# Editing a nanobody against a bacterial condensation domain-containing protein

The nanobody covers a largely hydrophobic surface of its target, a bacterial condensation domain-containing protein. Here the extended N-terminal segment runs into a strand, beside helices and loops that present aliphatic and aromatic side chains.

Target sequence: MAAVPSLTVLVYTKDNQPVAHCLEMDFMTTGCSRDRVVADLFETIRDEVQRAVAKNALGRLYRPAPEQYWQRLAEADPLGGNQIPLPPAPAAALHAGEIDVKQFACAD

Starting nanobody: QLQLVESGGGLVQAGGSMRLSCAASGSISGYPMGWHRQAPGKQRELVAAIGFGGTGYDDSVKGRFTISRDNTKNTVYLQMNSLKVEDTAVYYCARSDDLFFTGVYWGQGTQVTVSS

In silico complex, binder last:
């Protein structure tokens, strides 16, 4: 397994709806349940990685969220790790079958 | 031209500890940074990496190696504990343009030799 840095997913509530937010790539999803917004975020990350591999544009994915979200991370509760499985072509290109994720939840 | 200069390598007995440093001639803030190693007869492999907040480690070094960075000093560190003979390699610092280390700028390397 490649030693690629894990992604950070912060889960919080905005306007009475759950939000999942990938802090390294500044991708976010919102919806009606925490599990759904996390699943939608994982699908978004997977699709964007696949697109970036195909276009040789992986550098565009490293776009960290604004500092305020990284500061909220310091007060968040860890929810544990997970993996985003990669389709065969990006997995071969990156020498990795998945991307590791660490999830955190804000107390709101 | 970015220059990465590793230091801190040398000879150490198995079970020992060593800290590598990587000084950059320019800013490393905002770039993923990593340590690769190359043992004799093997390909260079990424063993530890650090982005803005996340870290990653090869399974062979998890729990024993710790990567860290000090952006104000343009320096990356690798703390290596519980060293094994199998850790013997040239260790290279790298700055990457992406989270997956598909295009990197290399340092010159520093030799780490672990004796039994």
């Amino acid at each position: 397994m490649a030693a690629v840095p894990s992604l950070t997913v912060l889960v919080y509530t905005k306007d009475n709806q759950p939000v999942a937010h990938c802090l390294e790539m500044d991708f976010m999803t919102t919806g009606c349940s925490r599990d759904r917004v996390v699943a939608d975020l994982f699908e978004t990350i997977r699709d964007e990685v696949q697109r970036a591999v195909a276009k040789n544009a992986l550098g565009r994915l490293y776009r960290p969220a604004p500092e305020q979200y990284w500061q909220r991370l310091a007060e968040a509760d860890p929810l544990g790790g997970n993996q985003i499985p990669l389709p065969p072509a990006p997995a071969a290109a990156l020498h990795a079958g998945e991307i590791d994720v660490k999830q955190f939840a804000c107390a709101d | 031209q970015l220059q990465l200069v590793e230091s801190g390598g040398g000879l150490v007995q198995a079970g020992g500890s060593m800290r590598l440093s990587c000084a950059a001639s320019g800013s490393i803030s905002g770039y993923p940074m990593g340590w690769h190693r190359q043992a004799p007869g093997k390909q260079r492999e990424l063993v530890a990496a650090i982005g803005f907040g996340g870290t990653g480690y090869d399974d062979s070094v998890k729990g024993r190696f710790t990567i860290s960075r000090d952006n104000t000093k343009n320096t990356v560190y690798l703390q290596m504990n519980s060293l094994k003979v199998e850790d013997t390699a040239v260790y290279y610092c790298a700055r990457s343009d992406d989270l997956f280390f598909t295009g990197v700028y290399w340092g010159q390397g520093t030799q780490v030799t672990v004796s039994s």

Nothing here comes from a binding experiment; structures and effects alike are predicted.

In the starting model, the binder's CDR2 follows target P5 and S6 and reaches across to Y62, P64 and W70. CDR1 also meets target Y62, while F100 of CDR3 sits among target V4, L58, L94 and I99. Each design is built on the baseline, the best sequence so far, and compared with it. All edits are in the binder.

## Design 1: G56N

Against the baseline, G56N is predicted to lose heavily on binding. G56 of CDR2 lies lightly against target A3, V4 and P5, and with asparagine there the binder cannot be placed reliably. This close approach may leave no room for a side chain.

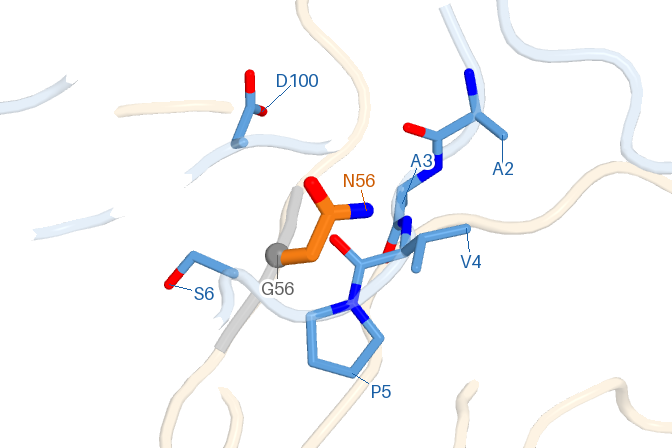
G56N overlaid on the baseline pose near target A3, V4 and P5, with the old residue gray, the new one orange and target residues blue. Each close-up shows one of several predicted models, with close polar atoms joined by dashes; the text follows the consensus of the predictions, so the two can differ.

## Design 2: F52I

With F52I applied, predicted binding is enhanced, and this becomes the baseline. Isoleucine keeps this CDR2 position packed against target Y62, P64 and W70, although the backbone hydrogen bond to Y62 is lost. The patch apparently needs no aromatic partner, and a compact, branched hydrocarbon may fit better among its rings.

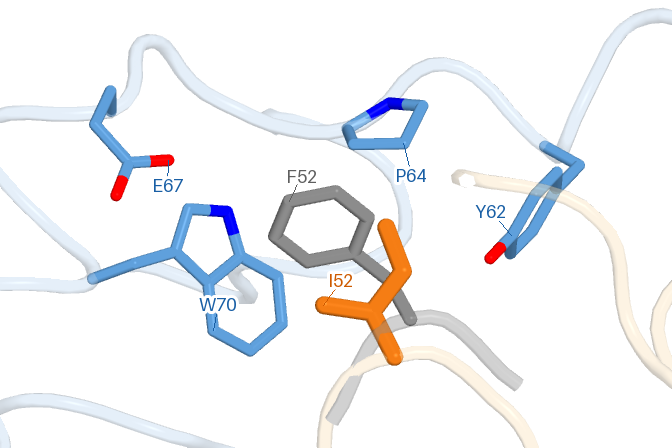
F52I beside target Y62, P64 and W70.

## Design 3: G53H

G53H sharply weakens predicted binding. The CDR2 glycine only grazes target T8, E24 and W70, and the histidine variant finds no convincing binding mode. A rigid, polar ring may be a poor match for the space between them.

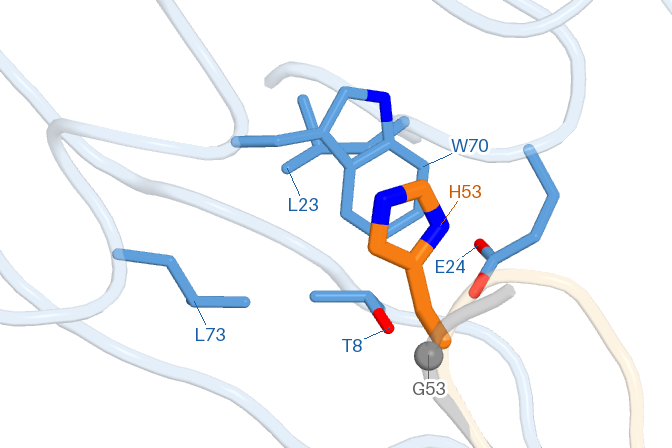
G53H overlaid on the baseline pose near target T8, E24, W70 and L73.

## Design 4: G56L

In this binder, G56L greatly reduces modelled binding. Leucine should suit the nonpolar target residues A3, V4 and P5 chemically, yet no dependable complex emerges. Since polar asparagine fares similarly, size is the likelier problem.

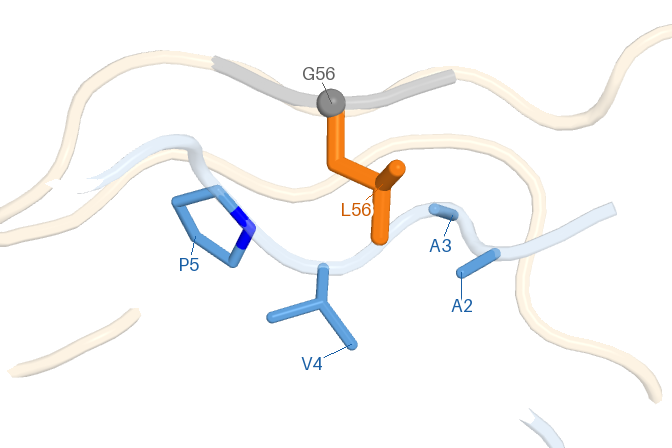
G56L overlaid on the baseline pose along target A2 to P5.

## Design 5: G54T

G54T gives a binder predicted to be about as tight as the baseline, and is not carried forward. Threonine keeps the CDR2 glycine's glancing contacts with target P5, S6 and E24, and also brushes T8.

Elsewhere, binder L46 replaces F100 against target V4, binder L99 gains target M25, and binder T55 loses its main-chain hydrogen bond with target S6. These changes may roughly cancel.

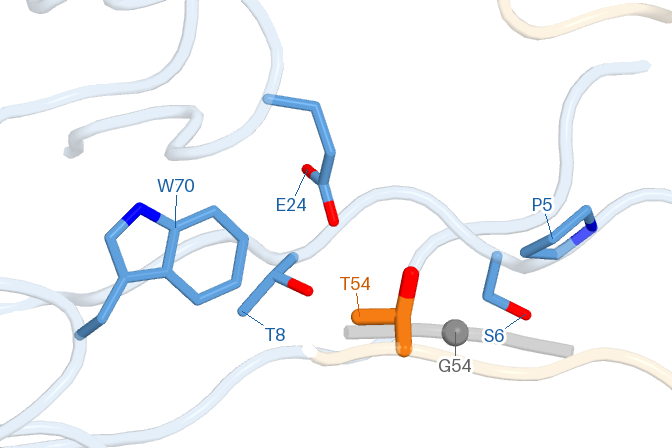
G54T beside target P5, S6, T8 and E24.

## Design 6: P32F and D97T

Against the baseline, P32F with D97T is expected to lose by a wide margin. P32 of CDR1 rests on target Y62, while D97 of CDR3 only skims G59 and Y62. The variant has no trustworthy placement. Phenylalanine could crowd the tyrosine, but the two edits' effects cannot be separated.

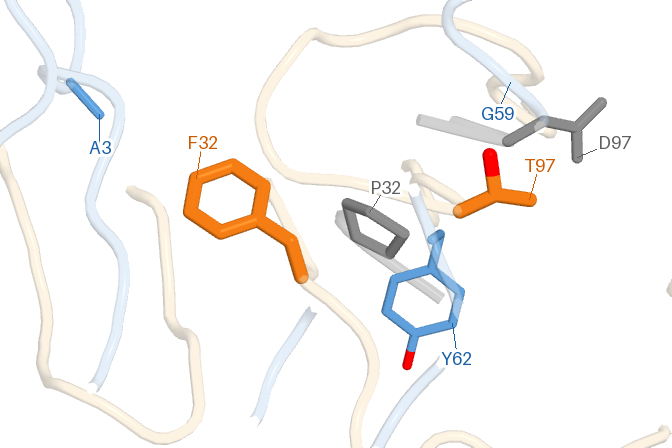
P32F and D97T with target A3, G59 and Y62.

## Design 7: G53V

With G53V applied, computed binding is greatly enhanced, and the baseline now carries F52I and G53V. Where glycine hardly reached target T8, E24 and W70, valine packs against the W70 indole. Taken with the histidine result, this suggests a small space that rewards a compact hydrophobic group but cannot take a larger polar ring.

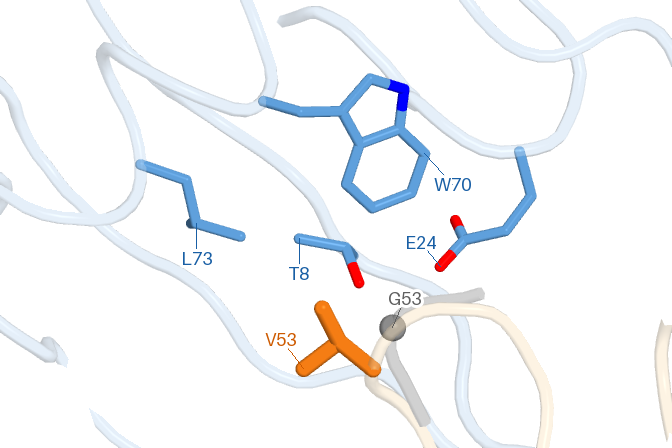
G53V beside target T8, E24, W70 and L73.

## Design 8: G51I

G51I weakens predicted binding. In place of the CDR2 glycine's light touch on target P5, isoleucine packs against P5 and Y62. Binder F101 also gains target P5, and binder L99 gains M25.

However, binder T55 loses its main-chain bond to target S6, and binder F100 leaves V4. The same losses come without a net cost in design 5, so they are not a full explanation. The extra bulk may strain the loop.

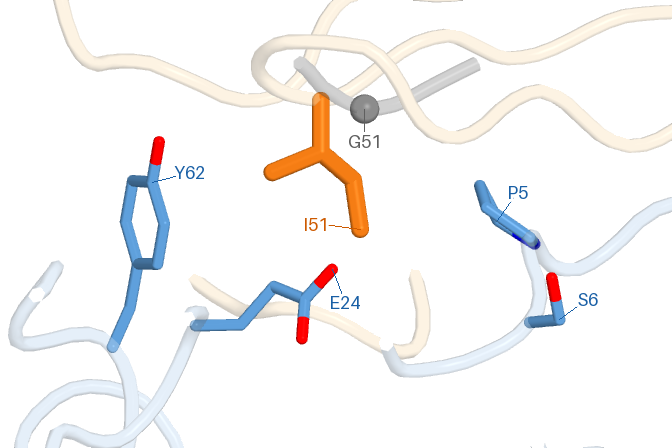
G51I beside target P5, S6, E24 and Y62.

## Design 9: P32W

In this binder, P32W severely reduces expected binding. Proline's packing against target Y62 gives way to a complex too uncertain to interpret. This edit stands alone, so it supports the idea that a large aromatic residue does not fit at this CDR1 position.

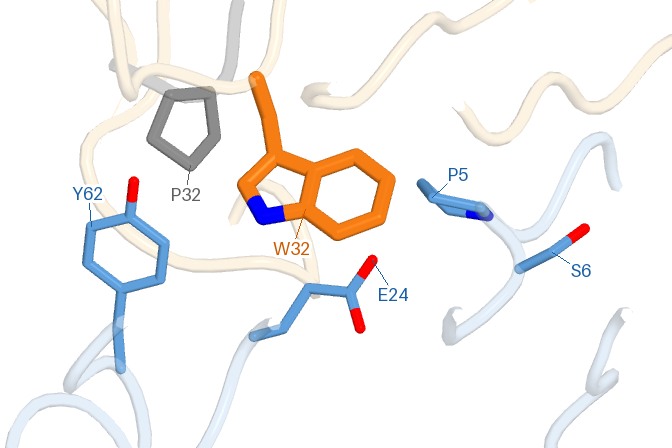
P32W with target P5, S6, E24 and Y62.

## Design 10: D58R

D58R gives a binder predicted to be far looser than the baseline. D58 of CDR2 makes only marginal contact with target M1, A2 and A3, and the arginine variant cannot be positioned with confidence. Reversing the charge near the target's amino terminus could be unfavorable, but such slight contacts do not establish a cause.

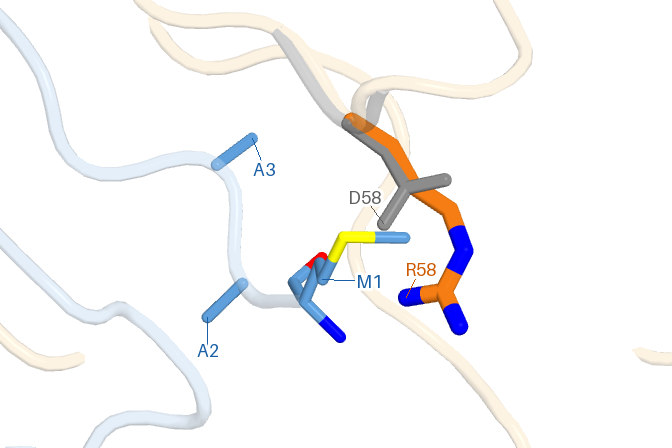
D58R overlaid on the baseline pose near target M1, A2 and A3.

## Design 11: G56N

Against the baseline that now includes V53, G56N again loses heavily on predicted binding. This time there is an interpretable pose: asparagine hydrogen-bonds to the backbone of target S6, and binder L99 gains target M25. The new bond apparently cannot make up for disturbing glycine's close fit along target A3 to P5.

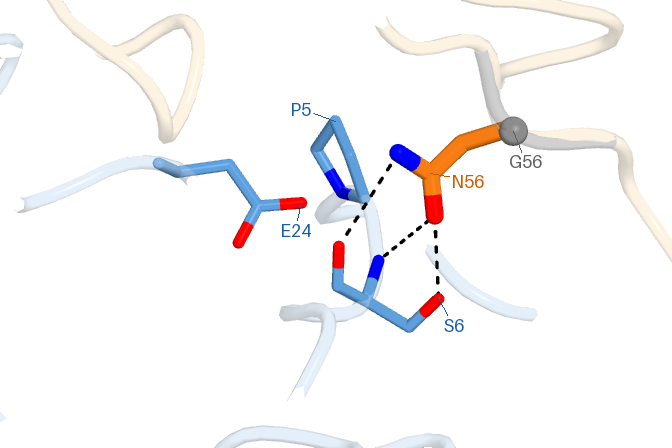
G56N near target P5, S6 and E24, with the baseline binder overlaid on the new pose.

## Design 12: Y31T and G56A

With Y31T and G56A applied, modelled binding is much reduced. Position 31 in CDR1 only brushes target Y62, before and after. Alanine at 56 packs against target A3 and V4, while neighboring binder T55 loses its main-chain bond to S6. Even a methyl group may wedge the chains apart, although Y31T could share responsibility.

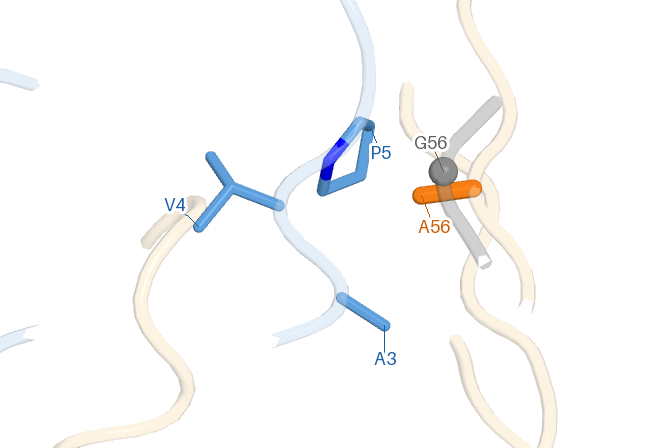
G56A beside target A3, V4 and P5.

## Design 13: D98F

D98F strongly weakens computed binding. In the current baseline, D98 of CDR3 lies against G59 in a target helix, and with phenylalanine no reliable pose is found. The ring may be too bulky so near the helix backbone, or the aspartate may help shape CDR3.

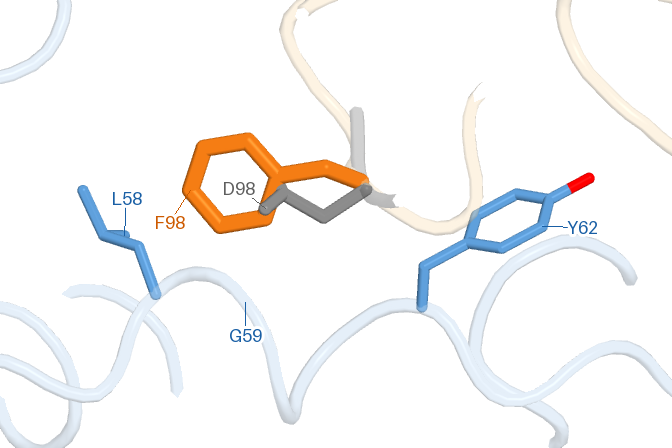
D98F with target L58, G59 and Y62.

## Design 14: I52V and Y57F

In this binder, I52V with Y57F reduces predicted binding. Valine meets target P64 and W70, just as isoleucine does in this baseline. Position 57, also in CDR2, stays peripheral, grazing target A3 and now A2. These contacts do not explain the loss, which could reflect the shorter side chain at 52, the missing hydroxyl at 57, or both.

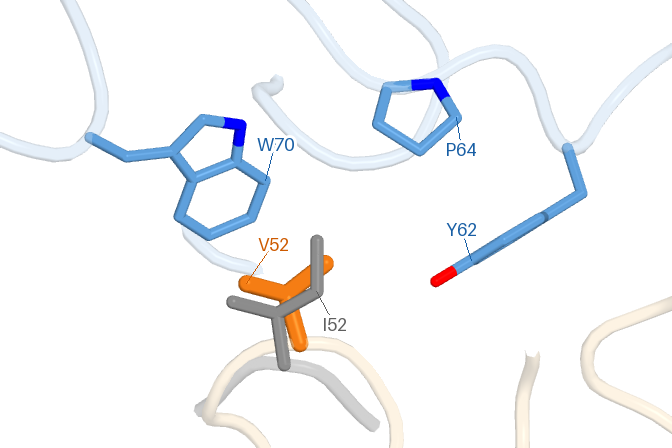
I52V beside target Y62, P64 and W70.

## Design 15: G54T and L99H

G54T with L99H gives a binder predicted to be tighter than the baseline, and both edits are carried forward. Where glycine only skimmed target P5 and S6, T54 hydrogen-bonds to the S6 backbone and packs against S6 and K102.

In CDR3, L99 lay against target P5, E24 and Y62. Histidine instead packs against P5 and L7 and hydrogen-bonds to the P5 backbone. Binder L46 also takes over target V4 from binder F100.

Both new side chains can satisfy exposed backbone groups, a plausible source of the gain. G54T alone is neutral in design 5, but that baseline lacks V53, so neither edit can take sole credit.

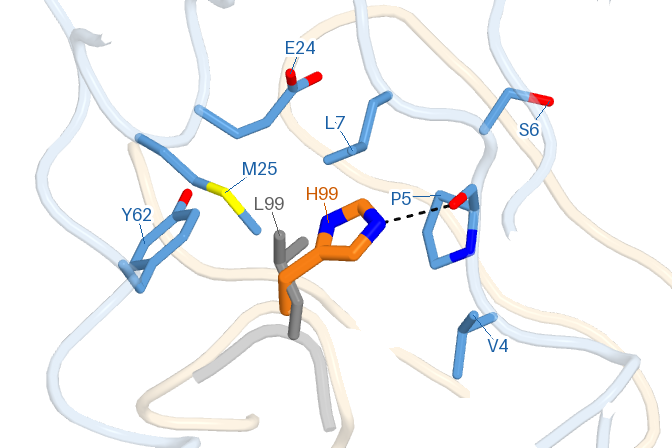
L99H among target P5, L7, E24 and Y62.

## Design 16: G56D and D58G

Against the new baseline, G56D with D58G is expected to lose badly. Binder G56 runs along target A3 to P5, and binder D58 just reaches A3; the variant has no credible docking. Crowding at 56 would fit the earlier results, though glycine at 58 may also loosen CDR2.

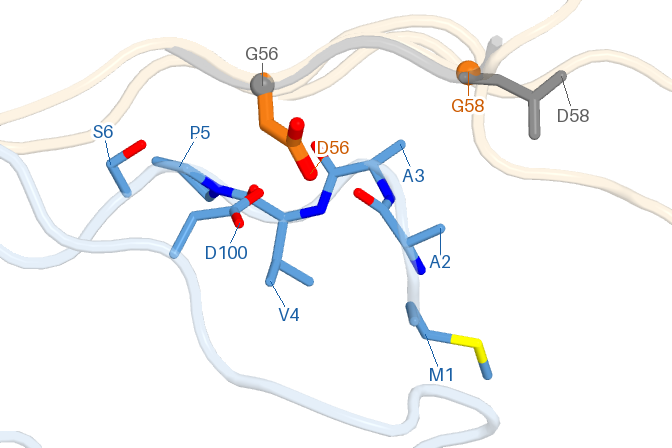
G56D and D58G overlaid on the baseline pose along target M1 to S6.

## Design 17: G56E and D98N

With G56E and D98N applied, predicted binding falls steeply, and the model cannot place the binder securely. Glutamate brings length and charge beside nonpolar target A3 to P5, while asparagine removes the charge next to target G59. Earlier designs make position 56 the stronger suspect, but D98N is not tested alone.

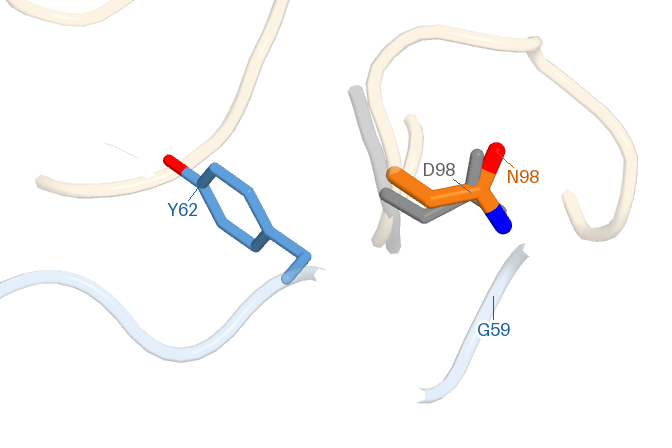
D98N overlaid on the baseline pose near target G59 and Y62.

## The best design: F52I, G53V, G54T and L99H

Design 15 ranks highest. It is predicted to bind far better than the start, and its interface is modelled with confidence.

Final sequence: QLQLVESGGGLVQAGGSMRLSCAASGSISGYPMGWHRQAPGKQRELVAAIGIVTTGYDDSVKGRFTISRDNTKNTVYLQMNSLKVEDTAVYYCARSDDHFFTGVYWGQGTQVTVSS

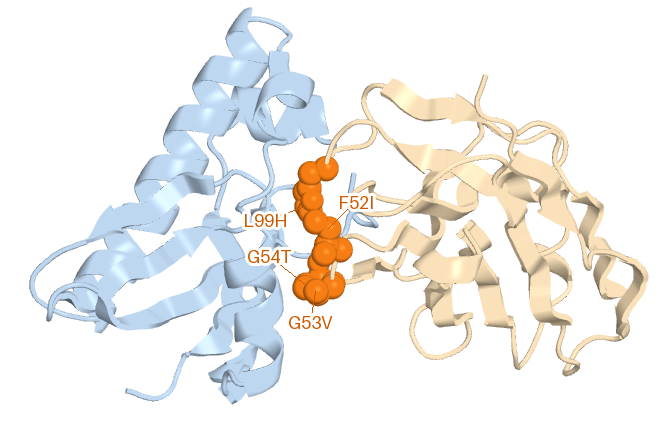
The final complex, with the target pale blue, the binder pale orange and the side chains that differ from the start as orange spheres.

## What this target wants from a binder

The predictions favor compact, branched hydrophobic side chains around target W70: binder I52 against P64 and W70, and binder V53 against T8, W70 and L73. Along the target's N-terminal segment, they favor hydrogen bonds to the backbone, made by the side chains of binder T54 and H99 and the main chain of T55.

Other contacts come from positions never varied. Binder F100 sits among target M25, V49, L58, L94 and I99, binder T102 meets L58, and binder L46 and A49 cover A3 to P5.

The models also favor keeping the binder's glycines at 51 and especially 56, its proline at 32 against target Y62, and its aspartates at 58 and 98. They disfavor large aromatics at 32 and 98, histidine at 53 and arginine at 58. Added contacts seem to help only where there is room for the side chain that makes them.